# A nanobody against a putative TIGR02293 family antitoxin

A phenylalanine at the end of a helix marks the site, with a leucine beside it and aspartates close by. The target is a putative toxin-antitoxin system antitoxin component of the TIGR02293 family, possibly a single domain of it.

Target sequence: MSMATIARKTVAQFVPSSSIAKAARIQPGRSLGLKRMELPTLLKVITSGLRWSAVESFLQESGFTQLQLAQYLGIPVRTLARRKEAGGLDENESERLLRLSEIYDAALDLFAGDKADAREWLLSPVRGLNNSRPIDYARTDYGAREVRNLIGRLEHGVFS

Starting nanobody: QVQLVESGGGLVQPGGSLRLSCAASGFTSPPSLVNWYRQVPGQGLEWVTSIKDDGTTRYADSVKGRFTVSRDNPKSTVSLQMNSLKPEDTGVYYCMALTFDGVWEYHWGQGTQVTVSS

Predicted starting complex, target first:
């Protein structure tokens, strides 16, 4: 496609500056029990560390055990227990939990709200992920992106 | 071997009805989830409806109230009853089954053509 063709299409798209404010508000993973917020606020929440109440909400909503969460976060379960006494997670743990919560939400939507199926899908091998568990892929940003892409293909019918 | 075969497509006038079937063979247990998609020529797939192993259903807004998905486990089939059909319902309809036998897998049918035209 030529640059002239692209330019004509771009000009036709210069209409809605009014939608910028809507793009600034996001819903963190619903299982965390957090409200919709603007991106700068979410970044402050993550850098300050998710409070333990968000961890409790995630465990209650998803049905993951503390051992399973600790394994995902890459910390001993006794360290996760100390995070409870400290009132929350550190920044890196918080970013990882946010990532897992978003993937859990996507899996939950795929399974029409069935919490047990969503959890078991995350914890079991998946052929589309080279027979790996989605929760293991999700430990890195690249792997988590692959999991979200797979769920999107399954939910919206794009052949992979 | 696991296979899904769609059937029941055809030519029908606007306002008419069709019943599609997705027949499964080679499965050791009912699929956890079966989705129906449709593809309009020259466009990507559009999700139409889902049915879970417990009977829970979901529908796209464009078909809600007109389409009904159901399972017949003894016959290993999932059916899609399509009523009040419109020209915009024209397309190739595919079923997809999500199964678990130690590993999660998804299986696609080959599709069946639905044409709604005067």
């Amino acid at each position: 496609m030529s640059m002239a063709t692209i330019a004509r299409k771009t000009v036709a798209q210069f209409v809605p500056s009014s939608s910028i404010a809507k793009a600034a508000r996001i819903q963190p993973g619903r299982s965390l029990g957090l409200k919709r917020m603007e991106l700068p606020t979410l970044l402050k929440v993550i850098t300050s560390g998710l409070r333990w109440s968000a961890v409790e909400s995630f465990l209650q909503e998803s049905g993951f055990t503390q051992l399973q969460l600790a394994q995902y976060l890459g910390i001993p379960v006794r360290t996760l227990a100390r995070r409870k006494e400290a009132g929350g997670l550190d920044e890196n743990e918080s970013e990882r939990l946010l990532r897992l919560s978003e993937i859990y939400d996507a899996a939950l939507d795929l399974f029409a709200g069935d919490k047990a199926d969503a959890r078991e899908w995350l914890l079991s091998p998946v052929r589309g992920l080279n027979n790996s568990r989605p929760i293991d892929y999700a430990r890195t940003d690249y792997g988590a992106r692959e999991v979200r892409n797979l769920i999107g293909r399954l939910e919206h019918g794009v052949f992979s | 071997q696991v296979q899904l075969v769609e059937s029941g497509g055809g030519l029908v006038q606007p306002g008419g009805s069709l019943r599609l079937s997705c027949a499964a063979s080679g499965f050791t247990s009912p699929p956890s989830l079966v989705n129906w998609y449709r593809q309009v020529p020259g466009q990507g797939l559009e999700w139409v409806t889902s049915i879970k192993d417990d009977g829970t259903t979901r529908y796209a807004d464009s078909v809600k109230g007109r389409f009904t998905v159901s399972r017949d486990n003894p016959k290993s089939t999932v059916s899609l009853q399509m009523n009040s059909l419109k020209p915009e319902d024209t397309g190739v309809y595919y079923c997809m089954a999500l199964t678990f036998d130690g590993v999660w897998e998804y299986h696609w049918g080959q599709g069946t053509q639905v044409t709604v035209s005067s």

Every structure and outcome here is a computed view of the interface, and none is a laboratory measurement. Numbering runs sequentially along each chain, without an antibody scheme. Each variant is made from, and compared with, the working design, meaning the best so far.

## W104->E

Binder W104, in CDR3, lies against target F111, W121, S124 and V126, and its backbone hydrogen-bonds to that of P125 and R127. Glutamate here is predicted to weaken binding severely, and is discarded. No reliable pose emerges, probably because a smaller, charged side chain cannot cover this largely nonpolar patch.

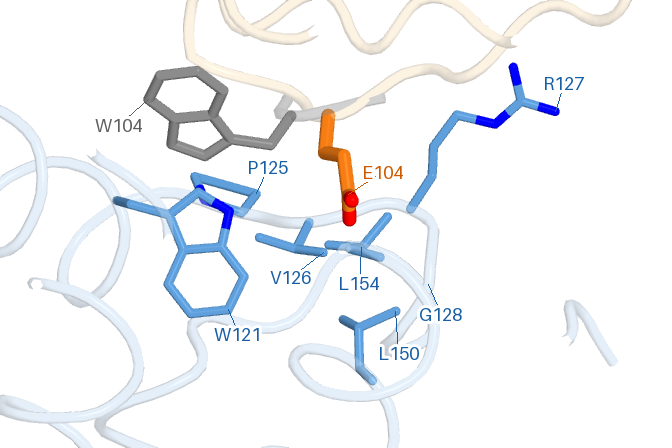
W104->E, with the old side chain in gray, the new in orange, and target residues including W121, P125, V126 and R127 in blue. Each close-up shows one of several predicted models, with close polar atoms joined by dashes; a bond that most other predictions lack is treated as absent in the text.

## R58->K and W104->V

This variant pairs valine at binder position 104 with lysine at CDR2 position 58, where arginine touches target A112, hydrogen-bonds to the D109 backbone and forms a salt bridge with E155. The pair is expected to reduce affinity sharply and is dropped. The complex cannot be modelled with confidence. Losing the tryptophan ring is a plausible cause, though the substitutions are not separated.

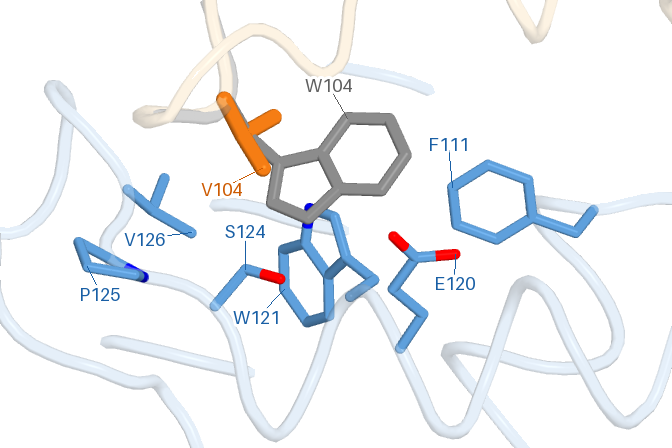
W104->V among target residues including F111, W121, S124 and V126.

## F100->A

In the binder's CDR3, F100 rests on target S124. Trimming it to alanine is predicted to weaken binding greatly, so phenylalanine stays. The nanobody's placement becomes uncertain. The modest contact hardly explains this, and the ring may also support the loop's shape.

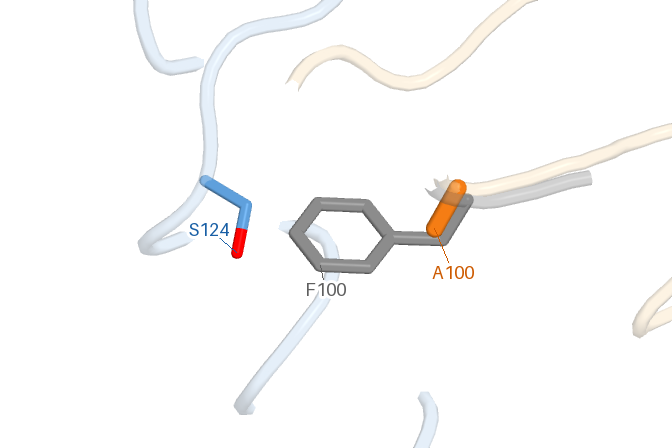
F100->A beside target S124.

## V103->P

Binder V103 lies along target P125, V126 and R127. Proline is expected to reduce affinity markedly and is rejected. No dependable pose is found. Proline's constrained backbone may disturb the main-chain pairing made by neighboring binder W104.

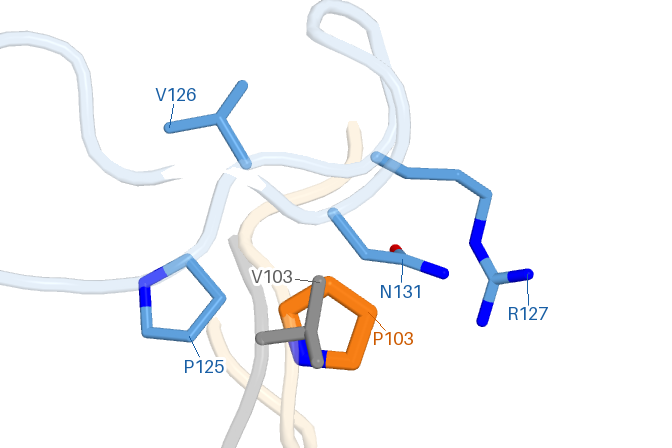
V103->P with target P125, V126, R127 and N131.

## L98->V

L98, in the binder's CDR3, meets the ring of target F111. Valine leaves predicted affinity about the same, and leucine is retained. The shorter side chain still reaches F111, which may explain the tolerance, while binder W104 adds contact with target E120.

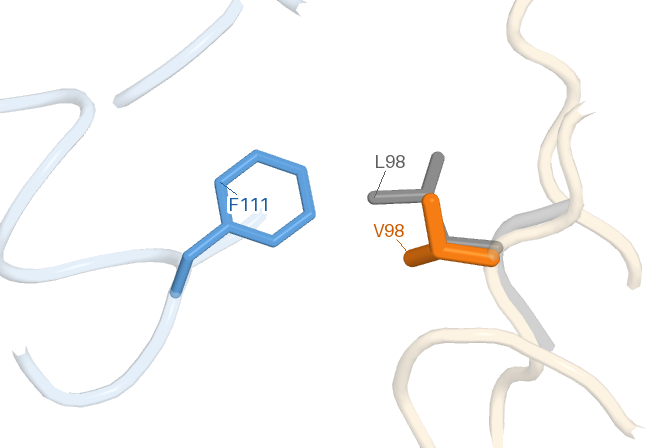
L98->V next to target F111.

## R58->Q

Glutamine replaces the binder arginine that engages target D109, A112 and E155. Binding is predicted to be essentially unchanged, and the working design stands. Only the A112 contact survives, suggesting that the arginine's polar bonds contribute little overall.

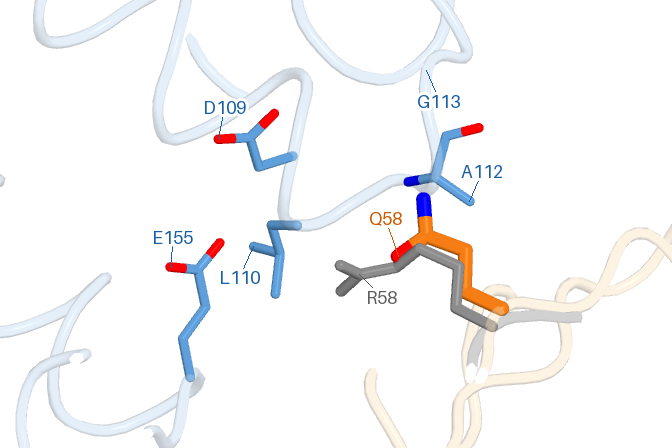
R58->Q near target residues including D109, A112 and E155.

## L98->I

Binder L98, in contact with target F111, becomes its isomer isoleucine. The substitution is expected to enhance affinity and enters the working design.

I98 touches target L110 as well as F111. Binder L33 moves from L110 to F111, and binder R58 gains a hydrogen bond to the target A112 backbone. Meanwhile, binder N35 loses its bond to target L154, and binder K52 leaves F111. Isoleucine branches like valine but reaches farther, which may fit this nonpolar surface better.

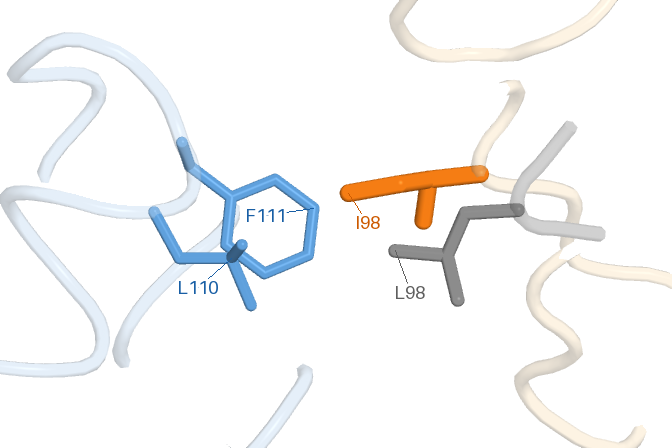
L98->I with target L110 and F111.

## S50->T and Y106->M

Binder S50, in CDR2, only grazes target A112. In CDR3, Y106 at this stage hydrogen-bonds to target W121 and leans on V126 and L154. Together the substitutions are predicted to strengthen binding, and both are carried forward.

T50 settles against A112 and M106 against target L110 and L150, while binder W108 loses contact with target G157. The added methyl group or the flexible methionine could improve packing, but neither can be credited alone.

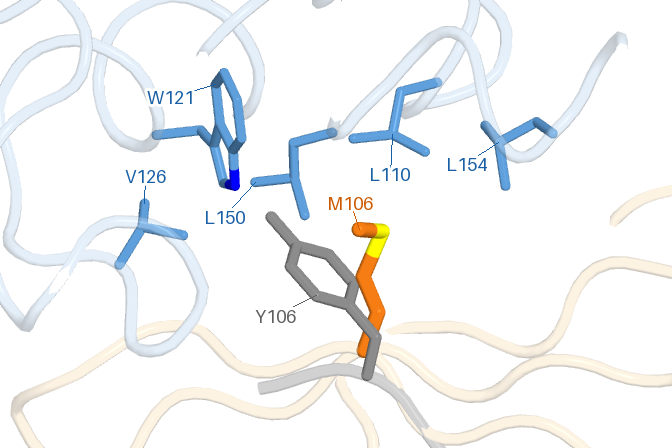
Y106->M amid target L110, W121, V126, L150 and L154.

## E105->K

E105, in the binder's CDR3, lies against target R127 and forms a salt bridge with it. Reversing the charge is expected to reduce affinity, so glutamate remains. Lysine still touches R127 without the bridge, binder M106 loses target L150, and binder L45 gains target H156. Exchanging opposite charges for like ones is the likely cost.

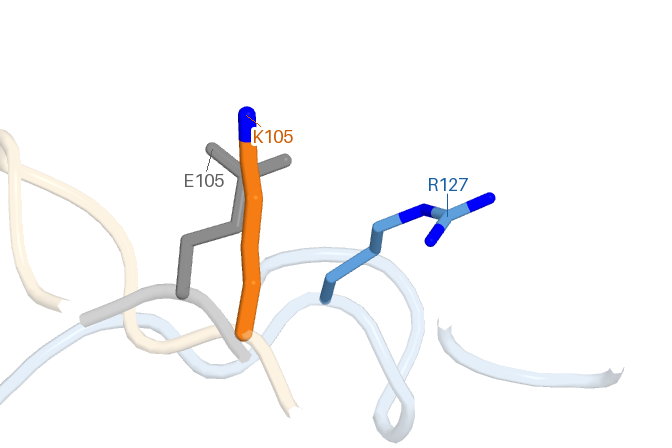
E105->K beside target R127.

## S32->H

Binder S32, in CDR1, has no consistent contact with the target. Histidine is predicted to strengthen binding and is adopted. It reaches target F111 and D117 and hydrogen-bonds to the latter, although binder Y37 loses contact with target L154. The larger polar ring appears to span a gap that serine cannot.

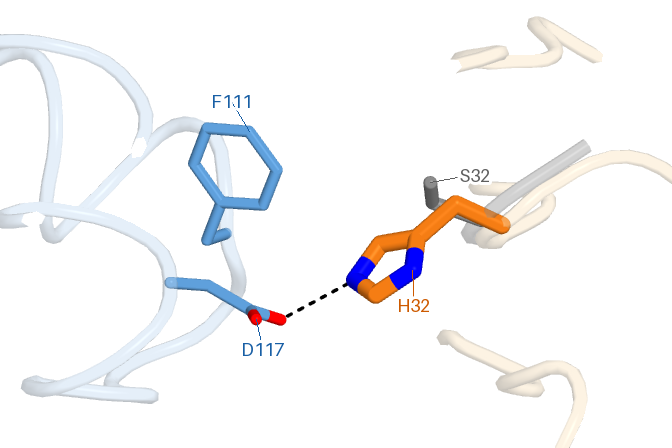
S32->H with target F111 and D117, the old binder superimposed on the new pose.

## L33->R and T99->V

Binder L33, in CDR1, rests on target F111, whereas T99 in CDR3 makes no lasting contact. This combination is expected to reduce affinity substantially and is set aside.

R33 keeps the F111 contact, hydrogen-bonds to its backbone and forms salt bridges with target D114 and D117. Yet the pose shifts, and binder H32, N35 and T50 lose interactions with target F111, L110 and A112, respectively. These losses may outweigh the new bonds, but the variant does not show which substitution is responsible.

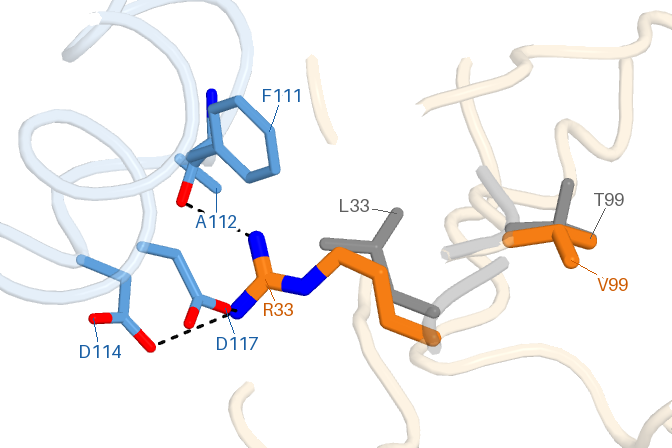
L33->R and T99->V, with target F111, A112, D114 and D117.

## L33->R and T50->S

Arginine again replaces the binder leucine on target F111, while binder T50, against target A112, returns to serine. The pair is predicted to strengthen binding and joins the working design.

R33 touches F111 and bridges to target D114 and D117, plausibly matching a nonpolar patch with an acidic edge. S50 only brushes A112, and binder F100 and W104 lose target S124 and E120, respectively. Arginine is thus tolerated here, so the previous setback probably involves V99, or R33 combined with T50.

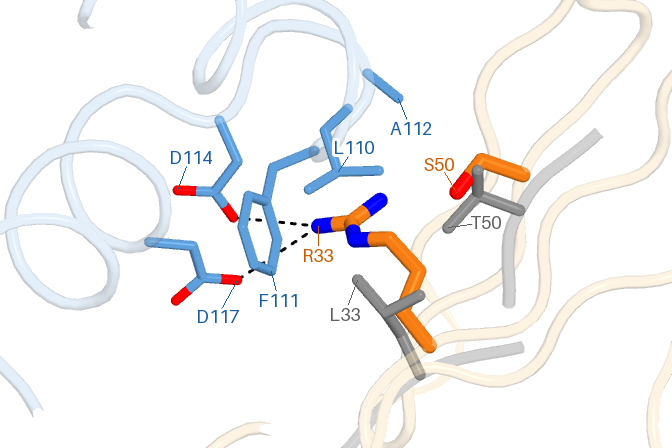
L33->R and T50->S, with target L110, F111, A112, D114 and D117.

## K52->L and G102->I

Binder K52, in CDR2, forms salt bridges with target D114 and D117, and G102 in CDR3 skims target P125. These substitutions are predicted to weaken binding greatly, and neither is kept. The model finds no convincing arrangement. Lost charge pairing, a bulky residue in place of a flexible glycine, or both could be responsible.

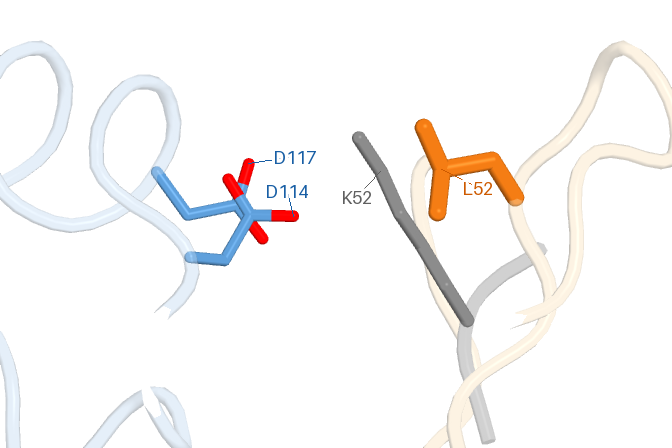
K52->L near target D114 and D117.

## R58->G

Binder R58 now touches target A112 and hydrogen-bonds to its backbone. Removing the side chain has no clear effect on expected affinity, and arginine stays. Glycine makes no steady contact, while binder L45 gains a backbone hydrogen bond with target E155. As with glutamine, the arginine seems dispensable.

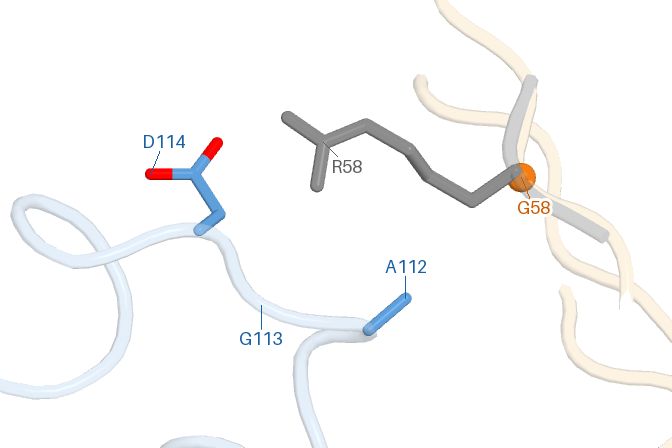
R58->G with target A112, G113 and D114.

## R33->V

Binder R33 contacts target F111 and pairs with D114 and D117. Valine is expected to reduce affinity and is not adopted. It preserves the F111 contact but loses the salt bridges, the likeliest reason. The pose also shifts: binder W47 and M106 leave target A112 and L110, respectively, as binder Y37 regains target L154.

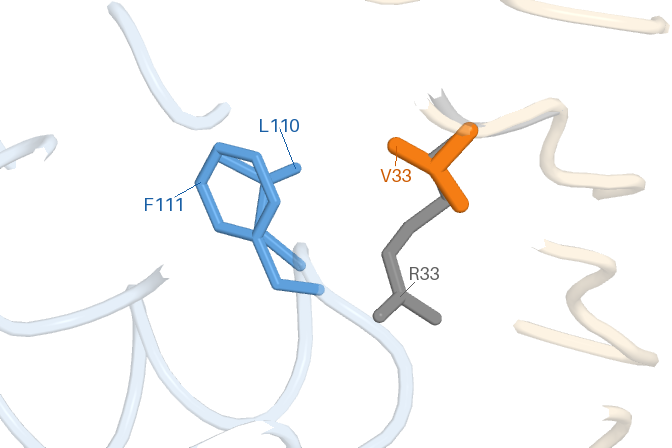
R33->V with target L110 and F111, the old binder superimposed on the new pose.

## What this target wants from a binder

The best design carries S32->H, L33->R, L98->I and Y106->M, which together are expected to enhance affinity greatly over the starting nanobody. Its interface is predicted with confidence.

Final sequence: QVQLVESGGGLVQPGGSLRLSCAASGFTSPPHRVNWYRQVPGQGLEWVTSIKDDGTTRYADSVKGRFTVSRDNPKSTVSLQMNSLKPEDTGVYYCMAITFDGVWEMHWGQGTQVTVSS

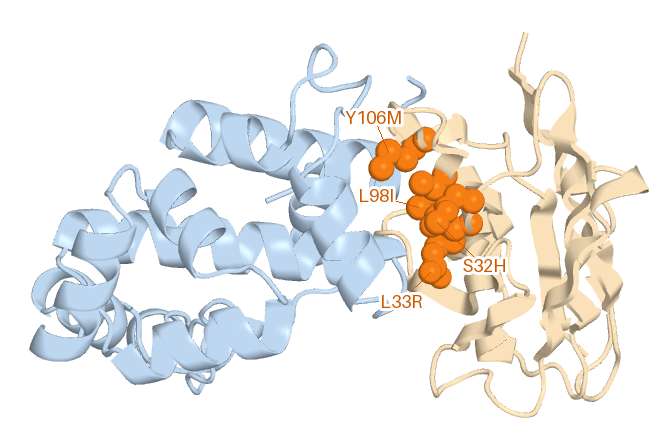
The final complex, with the target in pale blue, the binder in pale orange and side chains that differ from the start as orange spheres.

The predictions favor a nonpolar center supplied by CDR3. Binder W104 covers target F111 and W121 and pairs with the backbone of the P125 to R127 loop, with binder V103 alongside. Isoleucine at binder position 98 spans target L110 and F111. Methionine at 106, never tested alone, ends up against target L110, W121 and L154.

Around this center, the predictions favor complementary polar groups: binder R33 and K52 facing target D114 and D117, binder H32 hydrogen-bonding to D117, and binder E105 facing target R127. Binder position 58 is permissive.

They disfavor shrinking binder W104 or F100, proline at 103, lysine at 105 and valine at 33. T99->V, K52->L and G102->I also warrant caution, although each appears only alongside another substitution.